The target is a plasmid stabilization system protein from Bacteria candidate phyla.

Target sequence: MRESKSVEYSNQFTKQLKKASIKIKKAFLRRRQLFIQNPQHPLLKNHSLVGELAGLSSFNVTGDWRAVFKEEINKITFVALGTHSQLYR

Starting nanobody, numbered sequentially along the chain: QVQLQESGGGLVQAGGSLRLSCAASAAIFRRYIMGWYRQAPGKERAAAAAALGGTQVFAADSVKGRFTISRDNAKNTVYLQMNSLKPEDTAVYYCAAGSLERGSRKYWGQGTQVTVSS

Predicted starting complex, target first:
Amino acid sequence: MRESKSVEYSNQFTKQLKKASIKIKKAFLRRRQLFIQNPQHPLLKNHSLVGELAGLSSFNVTGDWRAVFKEEINKITFVALGTHSQLYR
Amino acid sequence: QVQLQESGGGLVQAGGSLRLSCAASAAIFRRYIMGWYRQAPGKERAAAAAALGGTQVFAADSVKGRFTISRDNAKNTVYLQMNSLKPEDTAVYYCAAGSLERGSRKYWGQGTQVTVSS
């Protein structure tokens, strides 16, 4: 039996994705699917951001674009999307 | 040397407000996700809230709607605004920094005590 996790999106993430180009939207969807299948795939460069207790991580979308998410036992919530410089603004 | 320094802790009555500050070096401030952790007596350190740039990306359920992260880019400072404080919020609060890049160093401040009396 495969365990499944629900995927949720914050309001901020949704706005950021809506503003992104079609290229970025498609790249995110492909990388999200790759993440669900193999979270440690080398292309993702998936890693924790600030301590494991926060549950925050990021993976690479394409180029300089990153998706930031919170991972819980049965839920993944995407919370930010952008280039490196956009995310630190 | 690269450090995080918290300030603004103290004693406050339940229902009150307090604002914590975390001054960071420019190198950390521009390249790291900033967050606040807290450690109550006898408990493990736990994440309270985190921001990426000027945007809050995480808040623990116990503090949602009450705690807000903000930043002042000119001062390389992140703030934690704590409203409607409860005795359960009594803890040492730590500023922390982590990178979006794999393998990066993580940084911690020394902590500031917040005590909420009933």

Every structure and binding outcome here comes from computation, and none has been measured.

The first mutant changes leucine 52 to tyrosine, glycine 98 to proline and glutamate 101 to methionine. Leu52, in CDR2, rests against target Leu87 and Tyr88. In CDR3, Gly98 grazes target Leu49 and Val50, while Glu101 forms a salt bridge with target Arg66 and a backbone hydrogen bond to His47. Honestly, the prediction looks like a step backward. No reliable pose emerges, and added bulk, a stiffened loop or the lost charge could each be responsible.

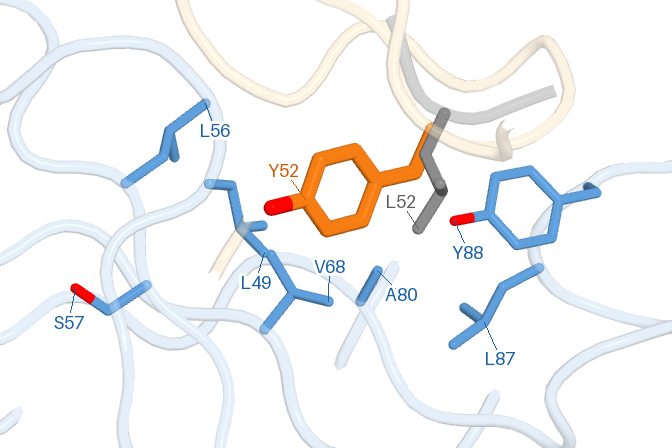
Leucine 52 to tyrosine, overlaid on the earlier pose near target Leu87 and Tyr88, with the old side chain gray, the new one orange and target residues blue. In every panel, a dashed line is a polar contact in that particular model; the text goes by what most predictions agree on, which may be fewer bonds.

Next come arginine 31 to lysine, glycine 53 to aspartate and arginine 102 to glutamate. The backbones of these residues hydrogen-bond to target Tyr88, Leu87 and His47, respectively. Compared with the working design, still the starting sequence, this binder shows a predicted loss of affinity. Its placement is uncertain. Gly53 lies backbone to backbone with the target, so a side chain may fit poorly there.

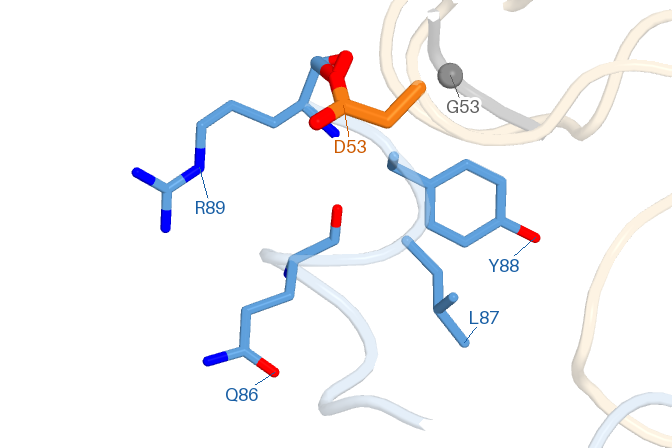
Glycine 53 to aspartate, with target Gln86 through Arg89.

Another mutant takes glycine 53 to valine, serine 99 to lysine and lysine 106 to leucine. Gly53 bonds to target Leu87, while the other two, in CDR3, only skim the region around target Leu49. Introducing these lowers the predicted affinity and leaves no dependable pose. Position 53 is again a suspect, though it has not been changed alone.

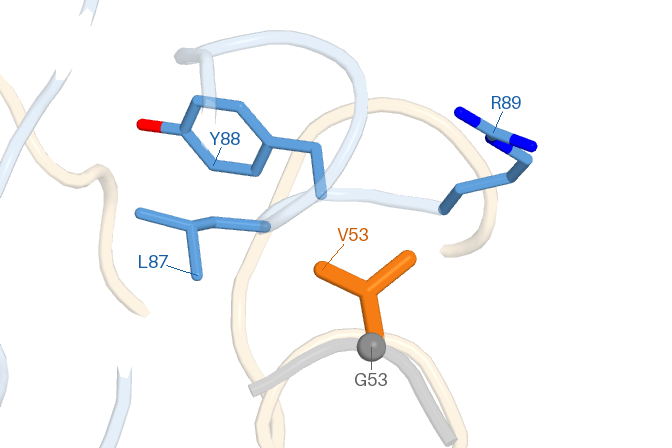
Glycine 53 to valine, with target Leu87, Tyr88 and Arg89.

Now glycine 98, at the edge of target Leu49 and Val50, goes to phenylalanine. The model rates this about equal to the working design, which stays. The ring packs on target Val50, and binder Thr55 gains a hydrogen bond to Gln12. But binder Ile33 and Tyr37 give up contacts with Val50, and binder Ala47 leaves target Ala54, so gains and losses probably cancel.

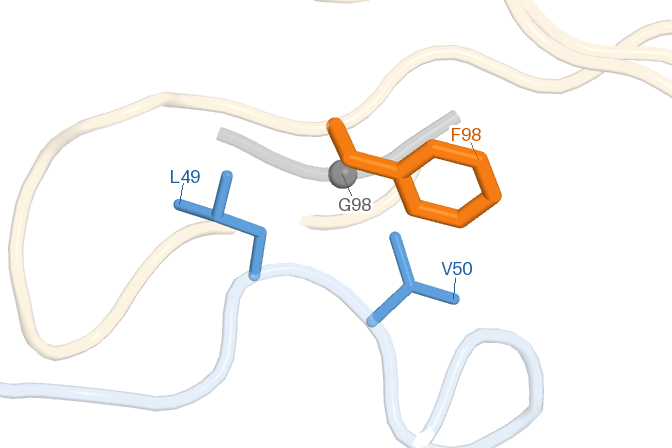
Glycine 98 to phenylalanine, with target Leu49 and Val50.

Tyrosine 32 to lysine, leucine 52 to glutamine and leucine 100 to valine go in together. Tyr32, in CDR1, brushes target Tyr88, and Leu52 packs against it. Leu100, in CDR3, sits among target Leu49, Leu87 and Tyr88, its backbone bonding to His47, Ser58 and Tyr88. The combination is predicted to be detrimental. The binder finds no settled position, perhaps because two leucines on a hydrophobic patch become more polar or shorter.

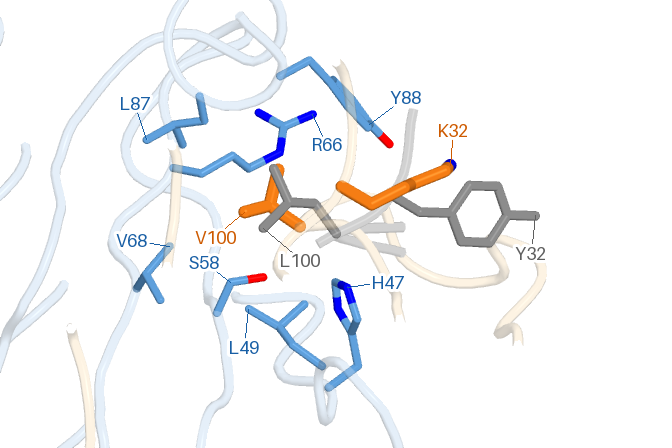
Leucine 100 to valine and tyrosine 32 to lysine, with target Leu49, Leu87 and Tyr88.

Glutamate 101 to proline acts alone on the residue that pairs with target Arg66 and His47. This looks like a setback for predicted binding, with no trustworthy pose. Proline removes both the charge and the backbone NH, and constrains the loop, any of which could matter.

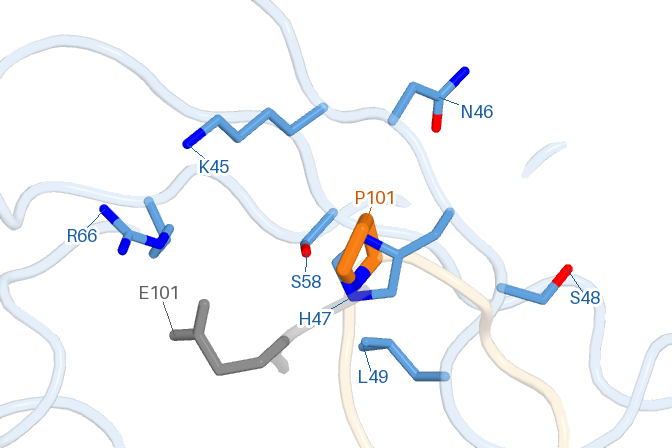
Glutamate 101 to proline, overlaid on the earlier pose near target His47 and Arg66.

Leucine 100 to asparagine alters just the side chain lying among target Leu49, Leu87 and Tyr88. Relative to the working design, computed affinity falls, and the pose is unresolved. Asparagine is close to leucine in size, which suggests that this site wants hydrophobic character.

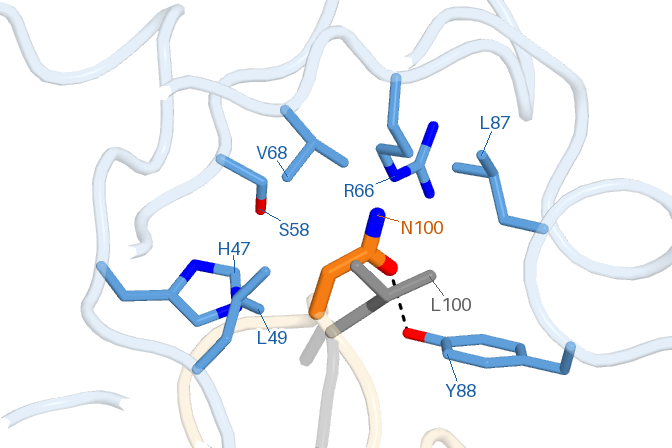
Leucine 100 to asparagine, with target Leu49, Leu87 and Tyr88.

The next mutant combines glycine 54 to alanine, phenylalanine 58 to aspartate and serine 99 to leucine. Gly54 bonds backbone to backbone with target Arg89, Phe58 packs on target Leu56 and Lys70, and Ser99 lies lightly against target Tyr88. These substitutions reduce the expected affinity. With no credible pose, I cannot separate a cramped CDR2 turn from lost aromatic packing or crowding at 99.

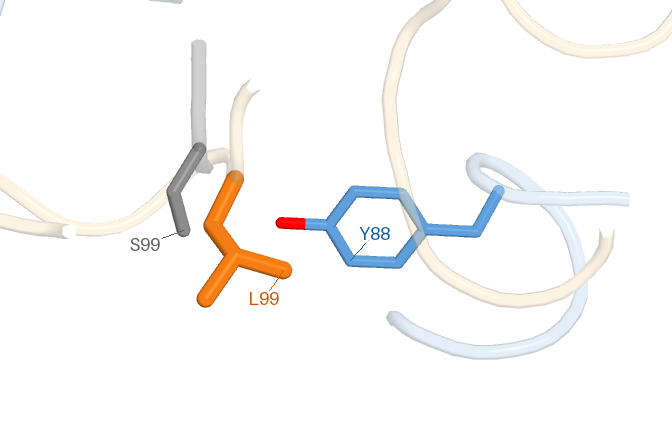
Serine 99 to leucine, with target Tyr88.

Arginine 31 to isoleucine changes a CDR1 residue whose backbone hydrogen-bonds to target Tyr88. It comes out below the working design in the prediction, without a well-defined pose. The contacts do not explain this, since isoleucine has the same backbone groups, though its branching might disfavor the loop's shape.

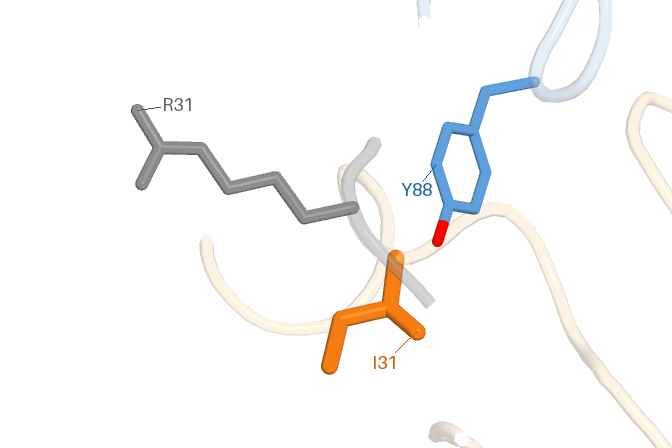
Arginine 31 to isoleucine, overlaid on the earlier pose near target Tyr88.

Then we have tyrosine 32 to serine, isoleucine 33 to tyrosine and lysine 106 to arginine. Ile33 packs on target Leu49 and Val50, while Tyr32 is marginal at target Tyr88 and Lys106 at the loop around target Gly51. Applied together, they are predicted to benefit binding, and this becomes the working design. Tyr33 spans target Leu49 and Tyr88, whereas Ser32 and Arg106 remain peripheral. Binder Leu52 trades Tyr88 for Val68, and both it and Thr55 gain hydrogen bonds to target Gln12, although framework contacts with target Val50 and Ala54 go. The ring bridging two target loops is an attractive explanation, but it is not isolated.

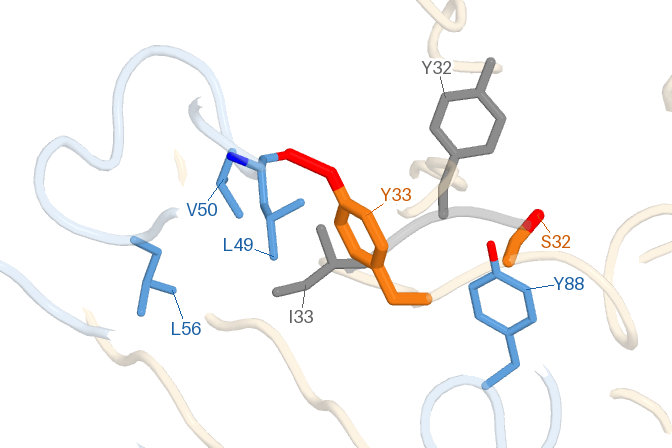
Isoleucine 33 to tyrosine and tyrosine 32 to serine, with target Leu49, Val50 and Tyr88.

On that background come arginine 30 to leucine, threonine 55 to asparagine and arginine 106 to tyrosine. Thr55 packs on and hydrogen-bonds to target Gln12, and the arginines make only glancing contact, near target Tyr88 and Gly51 respectively. Frankly, the modelled result is a step down. Leu30 does reach target Arg89, and Tyr106 packs on target Val50 and Gly51 and bonds to the Glu52 backbone. However, binder positions 52 and 55 lose their bonds to Gln12, and Tyr33 comes off Tyr88. Those contacts may be worth more than the new ones at the rim.

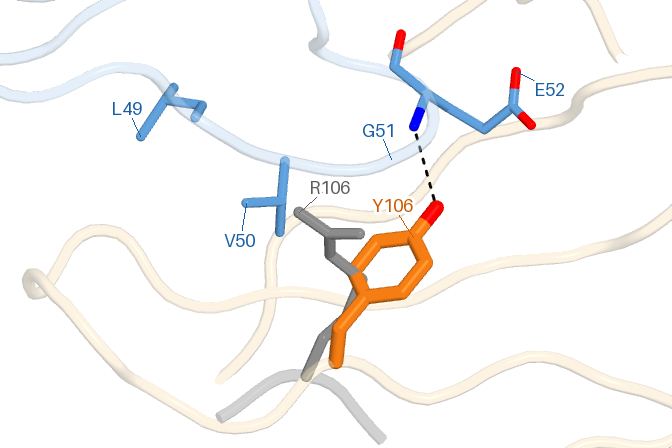
Arginine 106 to tyrosine, with target Leu49 through Glu52.

Arginine 31 to serine, leucine 52 to isoleucine and threonine 55 to glycine follow. Arg31 bonds through its backbone to target Tyr88, Leu52 packs on target Val68 and Leu87, and both Leu52 and Thr55 bond to target Gln12. Against the working design, this binder shows a predicted gain in affinity and replaces it. Ile52 keeps leucine's contacts, Gly55 reaches Gln12 through its backbone, and binder Arg102 adds a bond to the backbone of target Asn46. Ser31 only brushes Tyr88, so arginine is not indispensable there. Glycine may ease the CDR2 turn, but the credit belongs to the set.

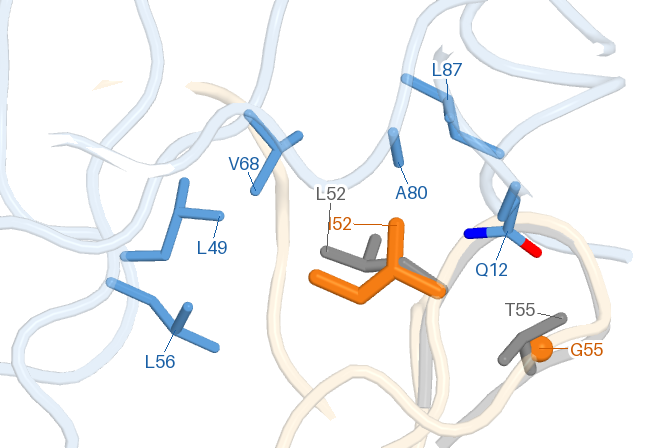
Leucine 52 to isoleucine and threonine 55 to glycine, with target Gln12, Val68 and Leu87.

Phenylalanine 58, now resting on target Ala54, goes to aspartate by itself. The substitution weakens predicted binding. The Asp58 backbone bonds to target Lys70, and binder Gly53 bonds to target Gln16, but these apparently do not repay the loss of a ring against a nonpolar surface.

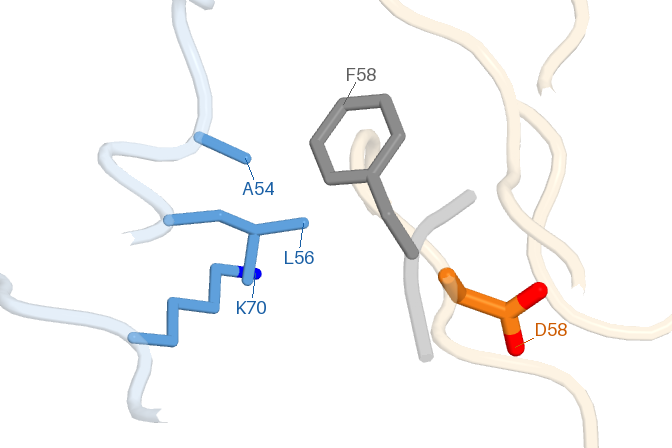
Phenylalanine 58 to aspartate, with target Ala54, Leu56 and Lys70.

The next substitutions are tyrosine 33 to valine, glutamate 101 to aspartate and arginine 102 to serine. Tyr33 now covers target Leu49, Val50 and Tyr88 and bonds to the Leu49 backbone. Glu101 engages target Arg66 and His84, and Arg102 holds target Asn46 and His47. The model places this mutant far below the working design. Asp101 preserves glutamate's contacts, but Val33 retains only Tyr88, Ser102 has no stable partner, and binder Ser99 loses its bond to Tyr88. The contacts point toward 33 or 102.

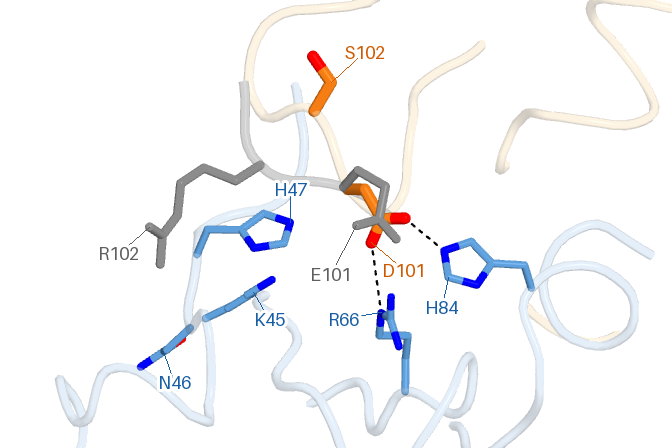
Glutamate 101 to aspartate and arginine 102 to serine, with target His47, Arg66 and His84.

Another mutant changes serine 31 to arginine, tyrosine 33 to asparagine and isoleucine 52 to leucine. Ser31 grazes target Tyr88, Tyr33 lies across Leu49 and Tyr88, and Ile52 sits on Val68 and Leu87. This is predicted to be severely detrimental, and no convincing pose remains. Arg31 and Leu52 both coexisted with Tyr33 in an earlier working design, so losing the tyrosine is the likeliest cause.

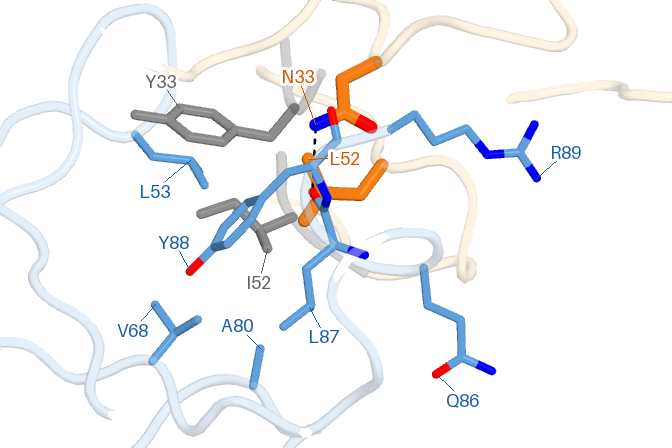
Tyrosine 33 to asparagine and isoleucine 52 to leucine, with target Val68, Leu87 and Tyr88.

Arginine 102 to serine now appears alone, at the contact with target Asn46 and His47. Honestly, the prediction looks like a wash, and the working design stays. Ser102 drops the Asn46 bond but keeps the packing and backbone bond at His47. The long side chain seems dispensable, which shifts suspicion for the earlier large loss toward Val33.

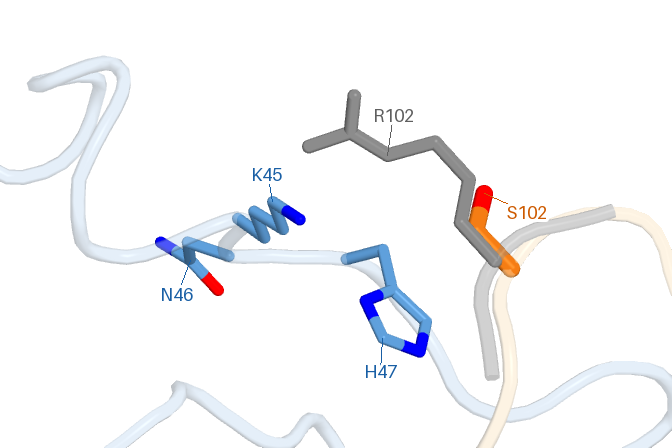
Arginine 102 to serine, with target Lys45, Asn46 and His47.

In CDR1, serine 31 goes to glutamine, serine 32 to valine and tyrosine 33 to histidine. The serines just reach target Tyr88, while Tyr33 packs there and on Leu49 and Val50. Compared with the working design, predicted affinity drops sharply, and the binder cannot be placed reliably. A smaller, more polar ring may not replace tyrosine, although its altered neighbors could contribute.

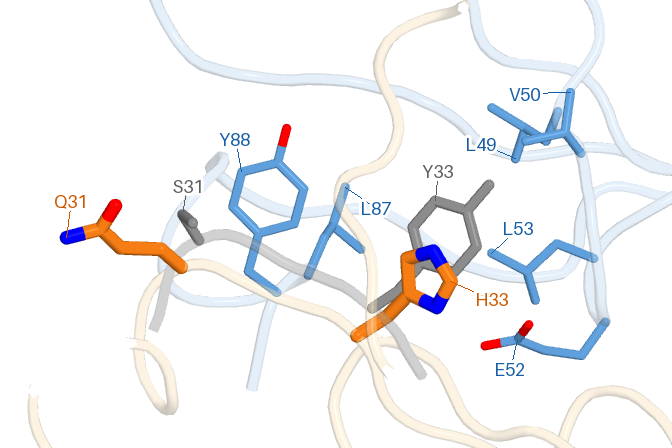
Tyrosine 33 to histidine and serine 31 to glutamine, with target Leu49, Val50 and Tyr88.

Phenylalanine 29 to methionine changes a CDR1 residue that scarcely meets target Tyr88. Introducing it leaves the expected affinity about the same, and it is not kept. Met29 is equally remote, so the interface probably has little stake in the exchange.

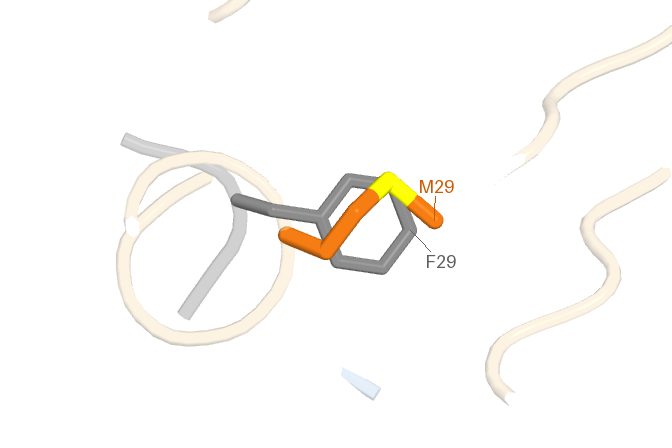
Phenylalanine 29 to methionine, with no target residue close enough to draw.

Alanine 50 to valine enlarges a CDR2 residue with no persistent target contact. The model puts this ahead of the working design, and it is carried forward. Val50 itself only brushes target Ala54 and Leu56, but framework Tyr37 now packs on target Leu53, and framework Ala47 on Leu53 and Ala54. The benefit may be indirect, with valine helping to seat the framework against that loop.

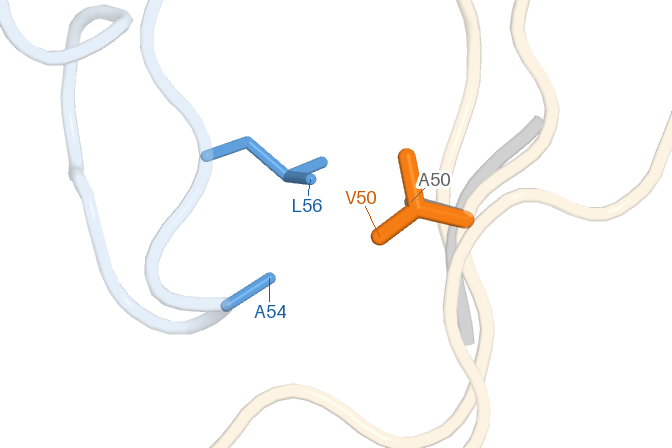
Alanine 50 to valine, with target Ala54 and Leu56.

That mutant is the best design overall, with a confidently modelled interface and predicted binding far better than the start. It carries Ser31, Ser32, Tyr33, Val50, Ile52, Gly55 and Arg106.

Final sequence: QVQLQESGGGLVQAGGSLRLSCAASAAIFRSSYMGWYRQAPGKERAAAAVAIGGGQVFAADSVKGRFTISRDNAKNTVYLQMNSLKPEDTAVYYCAAGSLERGSRRYWGQGTQVTVSS

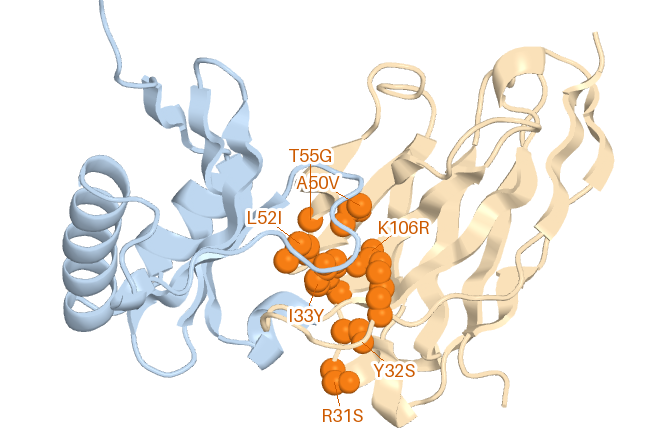
The whole final complex, target pale blue and binder pale orange, with side chains that differ from the start as orange spheres.

The predictions favor a binder that covers target Leu49, Leu87 and Tyr88 with tyrosine at 33 and leucine at 100. They favor an aliphatic residue at 52 against target Val68 and Leu87, phenylalanine at 58 over target Ala54, and valine at 50, which seems to help the framework meet target Leu53. Around that core, the best design has glycines at 53 to 55, bonding through their backbones to target Leu87, Arg89 and Gln12, and an acid at 101 facing target Arg66 and His84. Binder positions 29 and 102 look more forgiving.

On single substitutions, the predictions argue against asparagine at 100, proline at 101, aspartate at 58 and isoleucine at 31. On combinations only, they discourage replacing Tyr33 or adding side chains at 53 and 54. Extra contacts at the rim are not favored when the hold on target Tyr88 and Gln12 loosens in exchange.